Mutating a nanobody against a DUF960 protein

The target is a DUF960 domain-containing protein from Lachnospiraceae. The site is a mostly helical surface, bordered by strands, where charged and polar side chains lie among hydrophobic ones.

Target sequence: MKIQRYMTKGIQENLPIQLQFALWELQMNLRATEKDIDYLQVYRLSTIVKDSKTFQVIHHEAEKPKYSAVYCLEAEISVKDKIYIITDNYEDSLVETMLFASEY

Starting nanobody (VHH) sequence: QVQLVESGGGLVQAGGSLRLSCAASGATFSTKAMTWFRQAPGKEREFVAAVGPLGVTTTYLPSVKGRFTISRDNAKNTVYLQMSSLKPEDTAVYYCGGADMEYYRDVDGIDYWGQGTQVTVSS

This is the structural model for those sequences.
Amino acid sequence: MKIQRYMTKGIQENLPIQLQFALWELQMNLRATEKDIDYLQVYRLSTIVKDSKTFQVIHHEAEKPKYSAVYCLEAEISVKDKIYIITDNYEDSLVETMLFASEY
Amino acid sequence: QVQLVESGGGLVQAGGSLRLSCAASGATFSTKAMTWFRQAPGKEREFVAAVGPLGVTTTYLPSVKGRFTISRDNAKNTVYLQMSSLKPEDTAVYYCGGADMEYYRDVDGIDYWGQGTQVTVSS
């Protein structure tokens, strides 16, 4: 099975590269550890400030099968937005596309 | 071109703790999942723990989950395995390895290995 990974121009231009890499790590680990995953993976990004430090919070969610996980990273740059990674299946390949939910 | 050197092994009594370190040299540390395997005498290498390239994800062998903690420091090119509540069945040579995210639990998918460090847990 060949997996091709794609990001929209919106992601490339507007999401910090550290977060692009972090979301791909989460997606790749999901495929490495779960047999079945939803074609739509939702990553909700939010920010927490604690003890004068900024943290990027990522809520990773999916519906079929249900999945939920929360990750917290100390970050210099944090983002509040909703990101999708959508899987399209073809005969001999999978395509995963990262996009802002607003670009759907 | 990548060299991995494990350290921190030794003899410890059951219930004790050890911290293993794996120092990497070479260009690709920060792009690889880093993984620990172990091999007891007469057995196959078995997956113990892994941490993703950015340290966001961790995965553990079920029998060590809650007792072992893997971490990495990409600035020092080092991965650590903190082992607590050690049991005699944890006795093995512990090997550090690097792999792509798809293959970090598969012995045959590991791109490079360290030479190993002995951990012996006495009862």

Every structure and every effect on binding described here comes from computation, with no experiment behind it. Residues are numbered sequentially along each chain, not by an antibody scheme.

At the start, the binder's CDR2 loop lies around target Glu25 and reaches Phe21, Ala22, Leu26, Asn29, Tyr71 and Leu73. CDR3 extends the contact to target Arg5, Met28 and Ala32. Each variant is compared with the parent sequence, the best design up to that point, and all mutations are in the binder.

Q: Leu54 in CDR2 rests against target Phe21 and Ala22, and its backbone hydrogen-bonds to Glu25. What does L54V do?

A: It comes out ahead in the prediction and joins the parent sequence. Val54 keeps the same contacts, so they do not explain the gain. A shorter hydrophobic side chain may simply fit better against the helix.

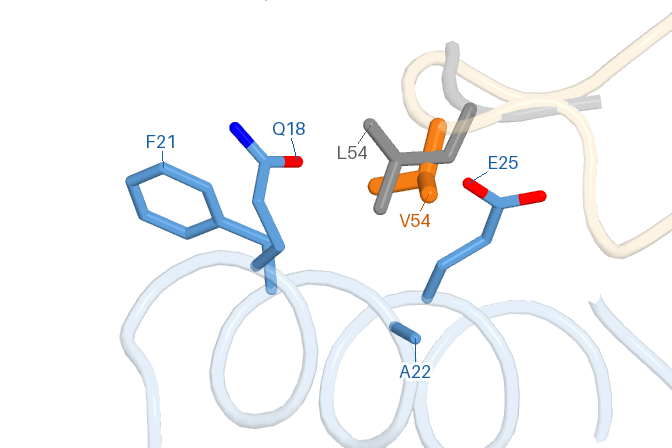
L54V beside target Phe21, Ala22 and Glu25, with the old side chain gray, the new one orange and target residues blue. Here and below, any dashes link polar atoms that lie close in one sampled model; the description keeps to bonds found in a majority of the models.

Q: In CDR2, Pro53 touches target Glu25. Binder Val56 bonds to that glutamate through its backbone and also lies against target Leu26, Tyr71 and Leu73. How does P53T with V56H fare?

A: It ranks far lower, and no reliable pose emerges. Polar histidine may suit the hydrophobic patch poorly, or losing proline may loosen the loop.

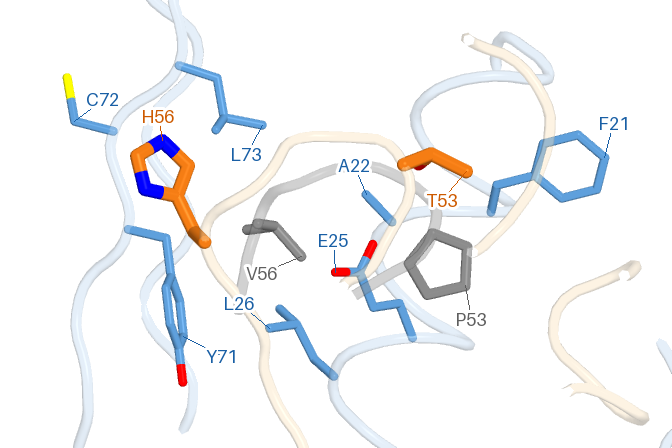
V56H and P53T near target Glu25, Leu26, Tyr71 and Leu73.

Q: Thr57 in CDR2 hydrogen-bonds to target Glu25 through both backbone and side chain, and touches Leu26 and Asn29. Arg105 in CDR3 bonds to the backbone of target Ala32. What follows from T57N with R105L?

A: Predicted binding is far weaker, and the binder's placement is uncertain. Asparagine may miss the geometry of threonine's hydroxyl, while leucine's side chain cannot supply arginine's hydrogen bond.

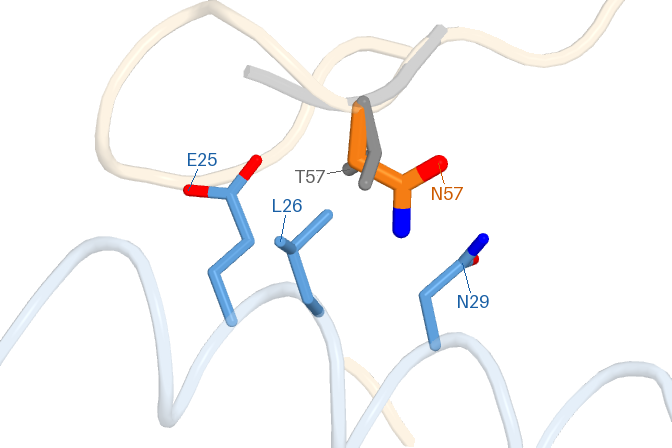
T57N laid onto the parent's pose, near target Glu25, Leu26 and Asn29.

Q: T57Y with R105L replaces the same partners of target Glu25 and Ala32. How does this pair compare with the parent sequence?

A: It falls far behind in the prediction, without a dependable pose. Tyrosine's hydroxyl probably sits too far out to stand in for threonine's, though the shared R105L could contribute to both results.

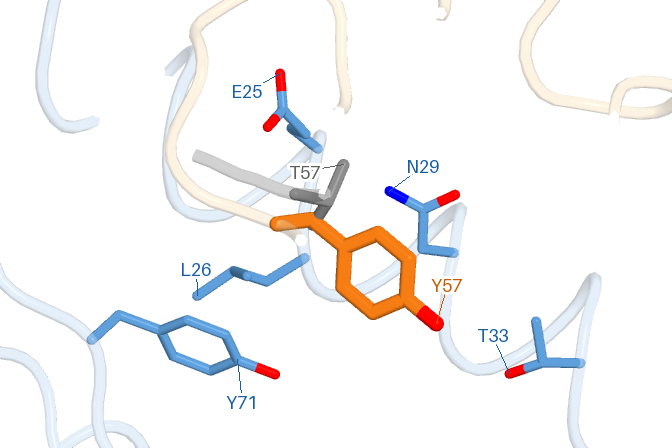
T57Y with target Glu25, Leu26, Asn29 and Tyr71.

Q: Gly52 in CDR2 only grazes target Glu25, while binder Val56 covers the hydrophobic patch around target Leu26. What is the effect of G52K with V56K?

A: The predicted effect is strongly negative, and the complex is poorly defined. Lysine might seem a natural partner for glutamate, but it may crowd the loop at position 52 or bury a charge at 56.

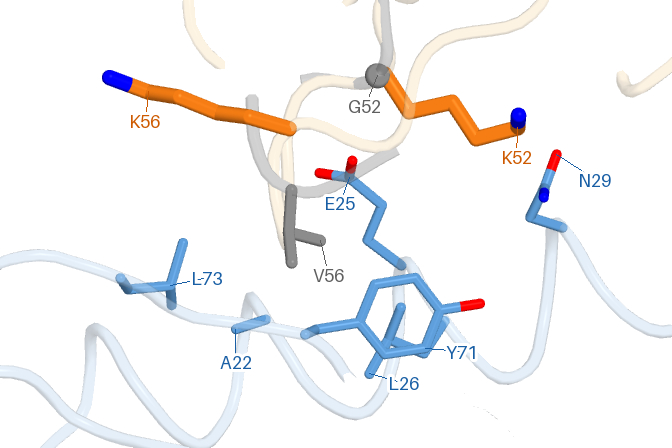
V56K and G52K laid onto the parent's pose, near target Glu25, Leu26, Tyr71 and Leu73.

Q: Gly55 in CDR2 makes only slight contact with target Glu25. What does G55S do alone?

A: It is predicted to be harmless, ranking about level, and the parent sequence keeps glycine. Ser55 makes the same slight contact, which suggests there is room for a small side chain but little for it to do.

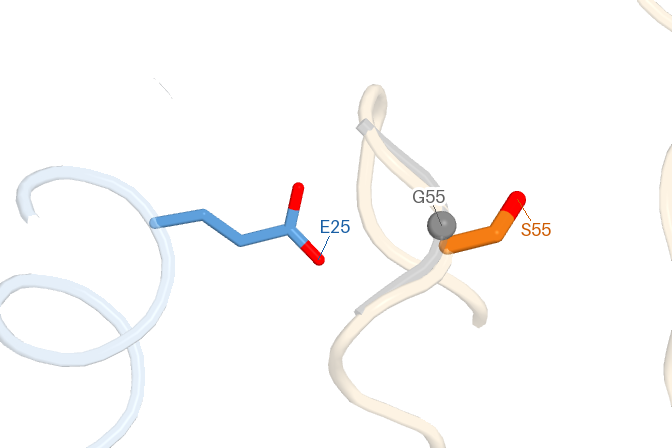
G55S beside target Glu25.

Q: G55N changes that same glycine, and T57H replaces the threonine bonded to target Glu25. How do they fare together?

A: The variant ranks far lower and cannot be placed with confidence. Losing the threonine hydroxyl is a plausible cause, although asparagine may also disturb the turn.

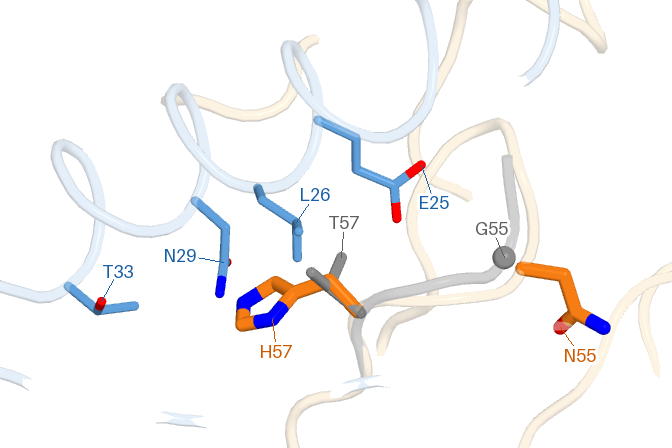
T57H and G55N laid onto the parent's pose, near target Glu25, Leu26 and Asn29.

Q: Tyr104 in CDR3 hydrogen-bonds to target Asn29, which binder Thr57 also touches. What happens with T57R and Y104N?

A: The pair is predicted to be very harmful, leaving no trustworthy pose. Arginine may be too long for threonine's place beside target Glu25, despite its complementary charge, and asparagine may be too short to reproduce the tyrosine's bond.

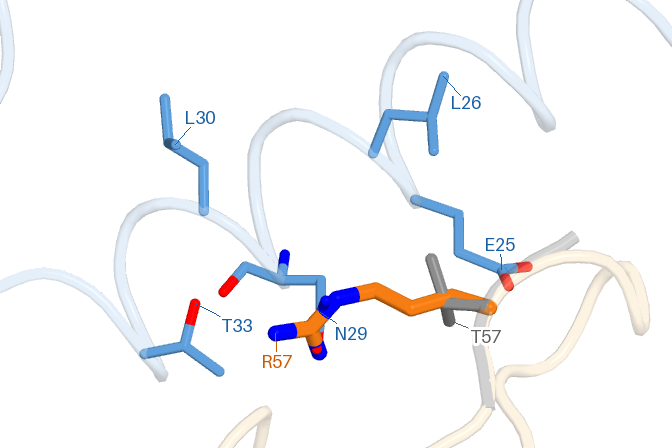
T57R laid onto the parent's pose, near target Glu25, Leu26 and Asn29.

Q: Binder Gly55 brushes target Glu25, and binder Tyr104 bonds to target Asn29. What comes of G55D with Y104Q?

A: Predicted binding is much weaker, with no settled arrangement. Aspartate could be repelled by the nearby glutamate, but its effect cannot be separated from the loss of tyrosine.

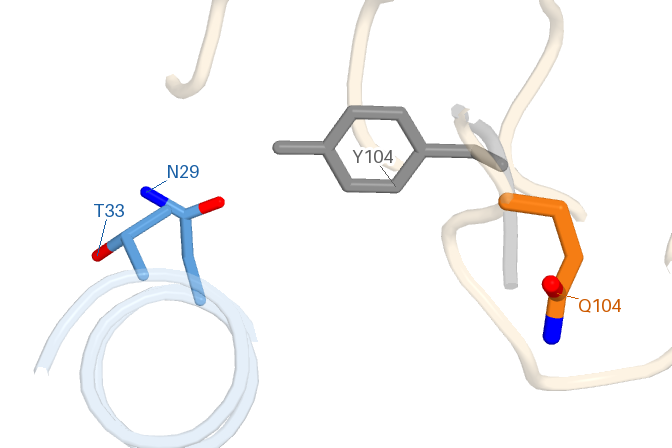
Y104Q laid onto the parent's pose, near target Asn29 and Thr33.

Q: Binder Val56 lies against target Glu25, Leu26, Tyr71 and Leu73, while Thr59 in CDR2 hardly reaches target Asn29. How does V56I with T59H rank?

A: It ranks higher, and both mutations enter the parent sequence. His59 hydrogen-bonds to target Asn29, and Ile56 keeps valine's contacts except target Tyr71. Meanwhile binder Tyr104 loses its bond to Asn29, and binder Thr57 its contact with target Leu26. Histidine's longer reach or isoleucine's extra hydrophobic bulk could account for the gain.

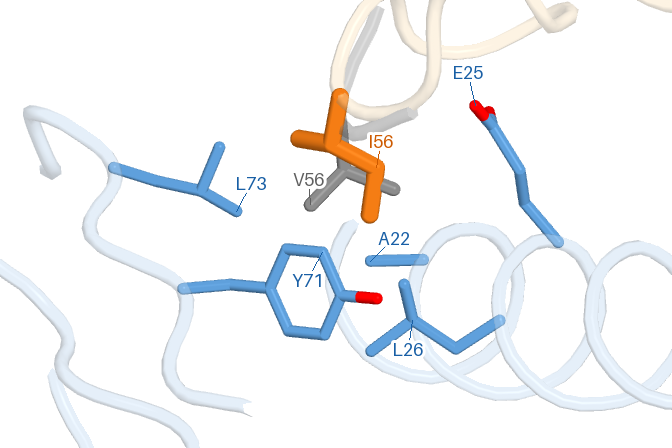
V56I among target Ala22, Glu25, Leu26, Tyr71 and Leu73.

Q: Lys32 in CDR1 has no steady target contact. In CDR2, Val54 meets target Phe21 and Ala22, and Gly55 skims target Glu25. What do K32Y, V54L and G55S do together?

A: They come out far behind in the prediction. Contacts at the mutated positions are unchanged. Elsewhere, binder Glu102 and Tyr104 gain contact with target Met28 and Ala32 respectively, and binder Thr57 sits less snugly against Glu25. These shifts do not explain so large a drop. The return to leucine is a suspect, since valine outranks it when compared alone.

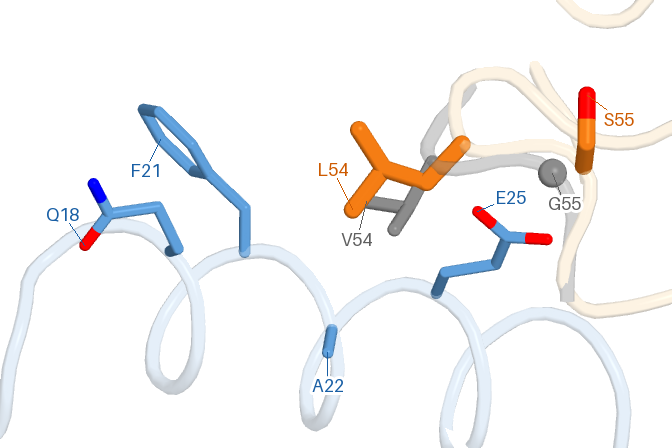
V54L and G55S near target Phe21, Ala22 and Glu25.

Q: In the current parent sequence, Gly55 lightly touches target Glu25, Tyr104 only brushes target Ala32 and Thr33, and Arg105 has no steady partner. What is the effect of G55S, Y104S and R105F?

A: The predicted effect is positive, and all three are carried forward. Phe105 lies against target Ala32, the Ser55 backbone bonds to target Glu25, and Ser104 makes no lasting contact. Binder Tyr103 now meets target Asn29, binder Pro53 meets target Met28, and binder Met101 gains a backbone hydrogen bond to target Arg5. Packing is lost between Met101 and target Asn29, and between Thr57 and target Glu25. CDR3 may be settling into a better fit, but no single mutation can take the credit.

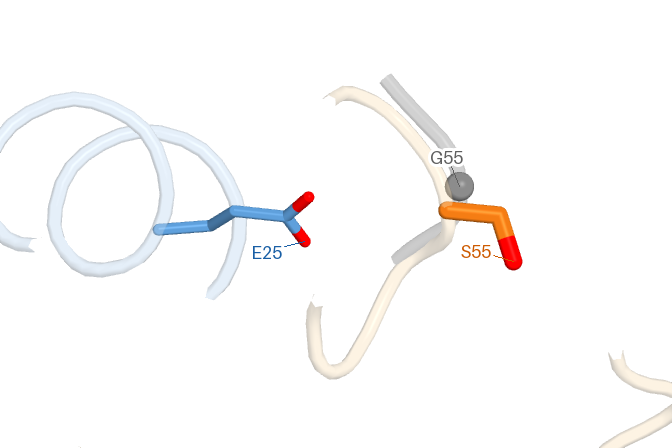
G55S next to target Glu25.

Q: Binder Lys32 still lacks a steady contact, and binder Ser55 bonds to target Glu25 through its backbone. How does K32Y with S55G fare?

A: Predicted binding is stronger, so this becomes the parent sequence. Gly55 keeps the backbone bond, which therefore does not need serine, and Tyr32 makes no steady contact. The contacts leave the gain unexplained, though an effect on loop shape is possible.

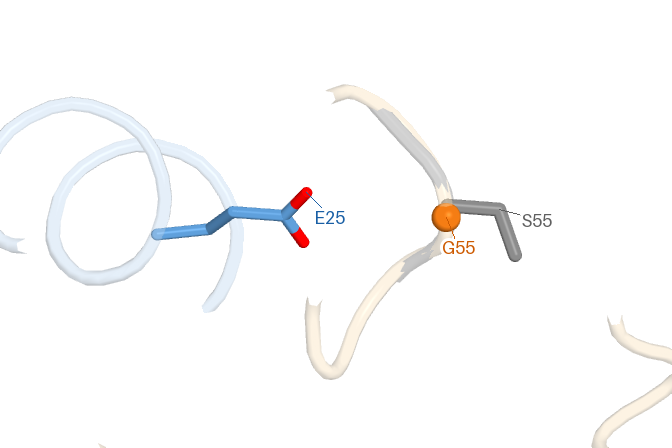
S55G beside target Glu25.

Q: Binder Thr57 bonds to target Glu25 and touches Asn29. Tyr103 in CDR3 lies across target Met28, Asn29 and Ala32. What follows from T57P with Y103N?

A: The variant ranks far lower and has no convincing pose. Proline has neither a backbone NH nor a hydroxyl to offer the glutamate, and asparagine lacks tyrosine's broad ring, so both loops probably lose their hold.

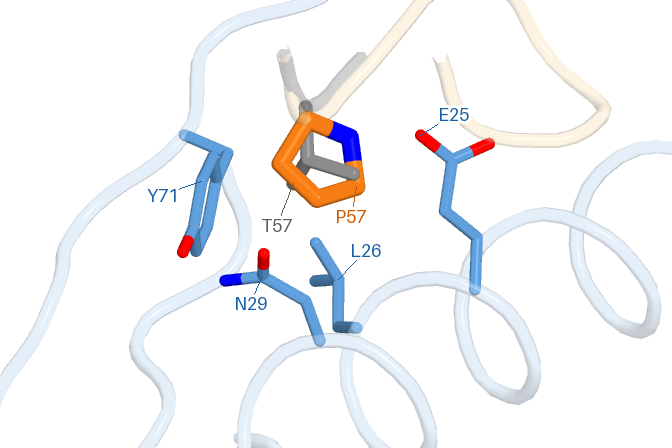
T57P laid onto the parent's pose, near target Glu25, Leu26 and Asn29.

Q: Binder Gly55 and Ile56 both make backbone bonds to target Glu25, and Ile56 now also contacts target Ala22, Leu26, Tyr71 and Leu73. What does G55Q with I56P do?

A: It is predicted to be very harmful, and the binding geometry is unresolved. Proline removes a backbone donor and probably covers the hydrophobic patch less well, while glutamine may strain the turn.

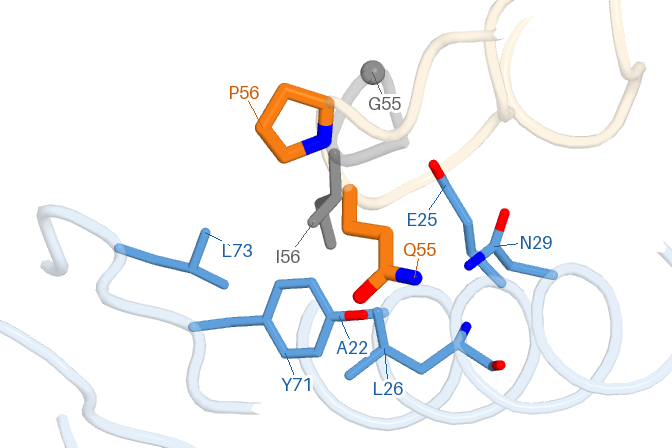
I56P and G55Q laid onto the parent's pose, near target Ala22, Glu25, Leu26, Tyr71 and Leu73.

Q: Binder Gly52 sits just within reach of target Glu25, and binder Tyr103 covers target Met28, Asn29 and Ala32. How does G52A with Y103M compare?

A: It lands far behind in the prediction, with no reliable pose to inspect. Even a methyl group may crowd position 52, or flexible methionine may be a poor substitute for a flat ring.

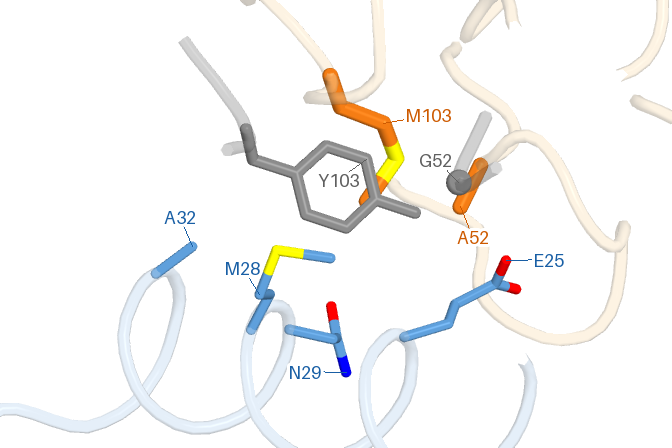
Y103M and G52A near target Glu25, Met28, Asn29 and Ala32.

Q: G55E changes the glycine bonded to target Glu25, and Y103Q replaces the ring over target Met28, Asn29 and Ala32. What is their combined effect?

A: The predicted effect is strongly negative. Glu55 keeps the backbone bond, but Gln103 touches only target Ala32. Reduced coverage of the helix and repulsion between the glutamates are both plausible causes.

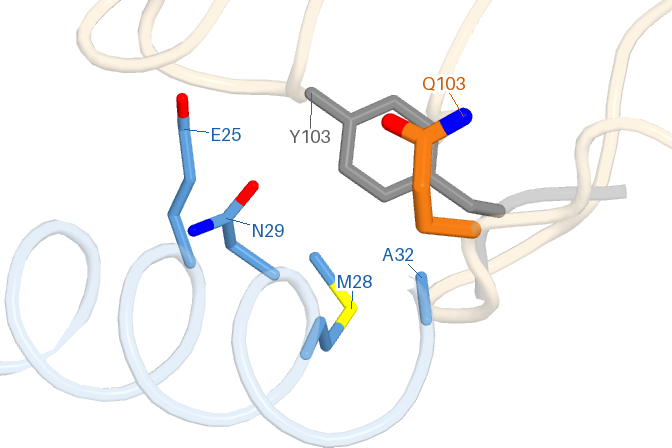
Y103Q with target Glu25, Met28, Asn29 and Ala32.

Q: Binder Thr57 holds target Glu25 by backbone and side chain, and leans on Asn29. What does T57F do alone?

A: It ranks lower and is not kept. Phe57 retains the backbone bond and lies against target Glu25, Leu26, Asn29 and Tyr71, but the side-chain hydrogen bond is gone. Binder Ile56 also loses target Tyr71, and binder Tyr103 loses target Ala32. The added hydrophobic contact apparently cannot repay the missing hydroxyl and the disturbed packing.

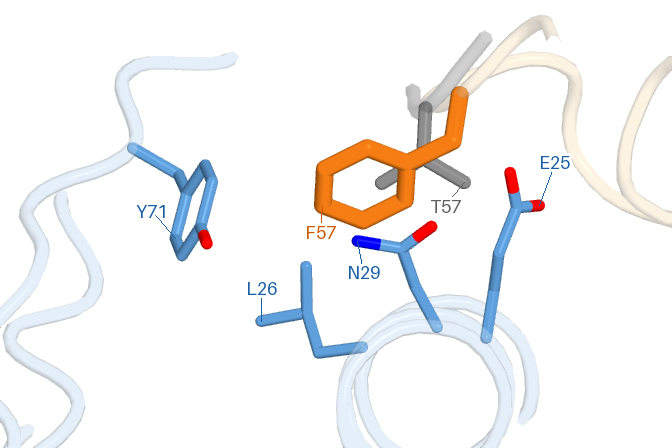
T57F among target Glu25, Leu26, Asn29 and Tyr71.

The best design overall carries K32Y, L54V, V56I, T59H, Y104S and R105F, with position 55 back at glycine. It ranks far higher than the start, and its interface is predicted with confidence.

Final sequence: QVQLVESGGGLVQAGGSLRLSCAASGATFSTYAMTWFRQAPGKEREFVAAVGPVGITTHYLPSVKGRFTISRDNAKNTVYLQMSSLKPEDTAVYYCGGADMEYSFDVDGIDYWGQGTQVTVSS

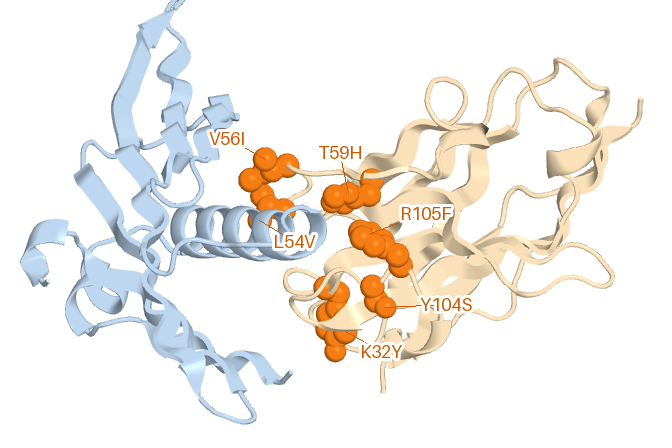
The whole final complex, with the target pale blue, the binder pale orange and side chains that differ from the start as orange spheres.

The predictions favor a binder whose CDR2 cradles target Glu25 with backbone hydrogen bonds from positions 54 to 57 and the hydroxyl of Thr57. Around that core, they favor compact Val54 against target Phe21 and a branched hydrophobic residue such as Ile56 over target Leu26, Tyr71 and Leu73. Position 55 does best with glycine or serine, and His59 offers a hydrogen bond to target Asn29. Binder Gly52 and Pro53 are safest left alone, though each changes only alongside another mutation.

In CDR3, the favored design lays large hydrophobic or aromatic side chains on the site: Met101 against target Arg5, Trp24 and Met28, Tyr103 across target Met28, Asn29 and Ala32, and Phe105 on target Ala32. Position 104 can be small.

The predictions disfavor replacing Thr57, putting proline or a polar or charged residue at 56, placing acidic or amide side chains at 55, and removing the ring at 103. Single mutations support valine over leucine at 54, threonine over phenylalanine at 57 and tolerance of serine at 55. The other preferences are inferred from combined mutations and modelled contacts.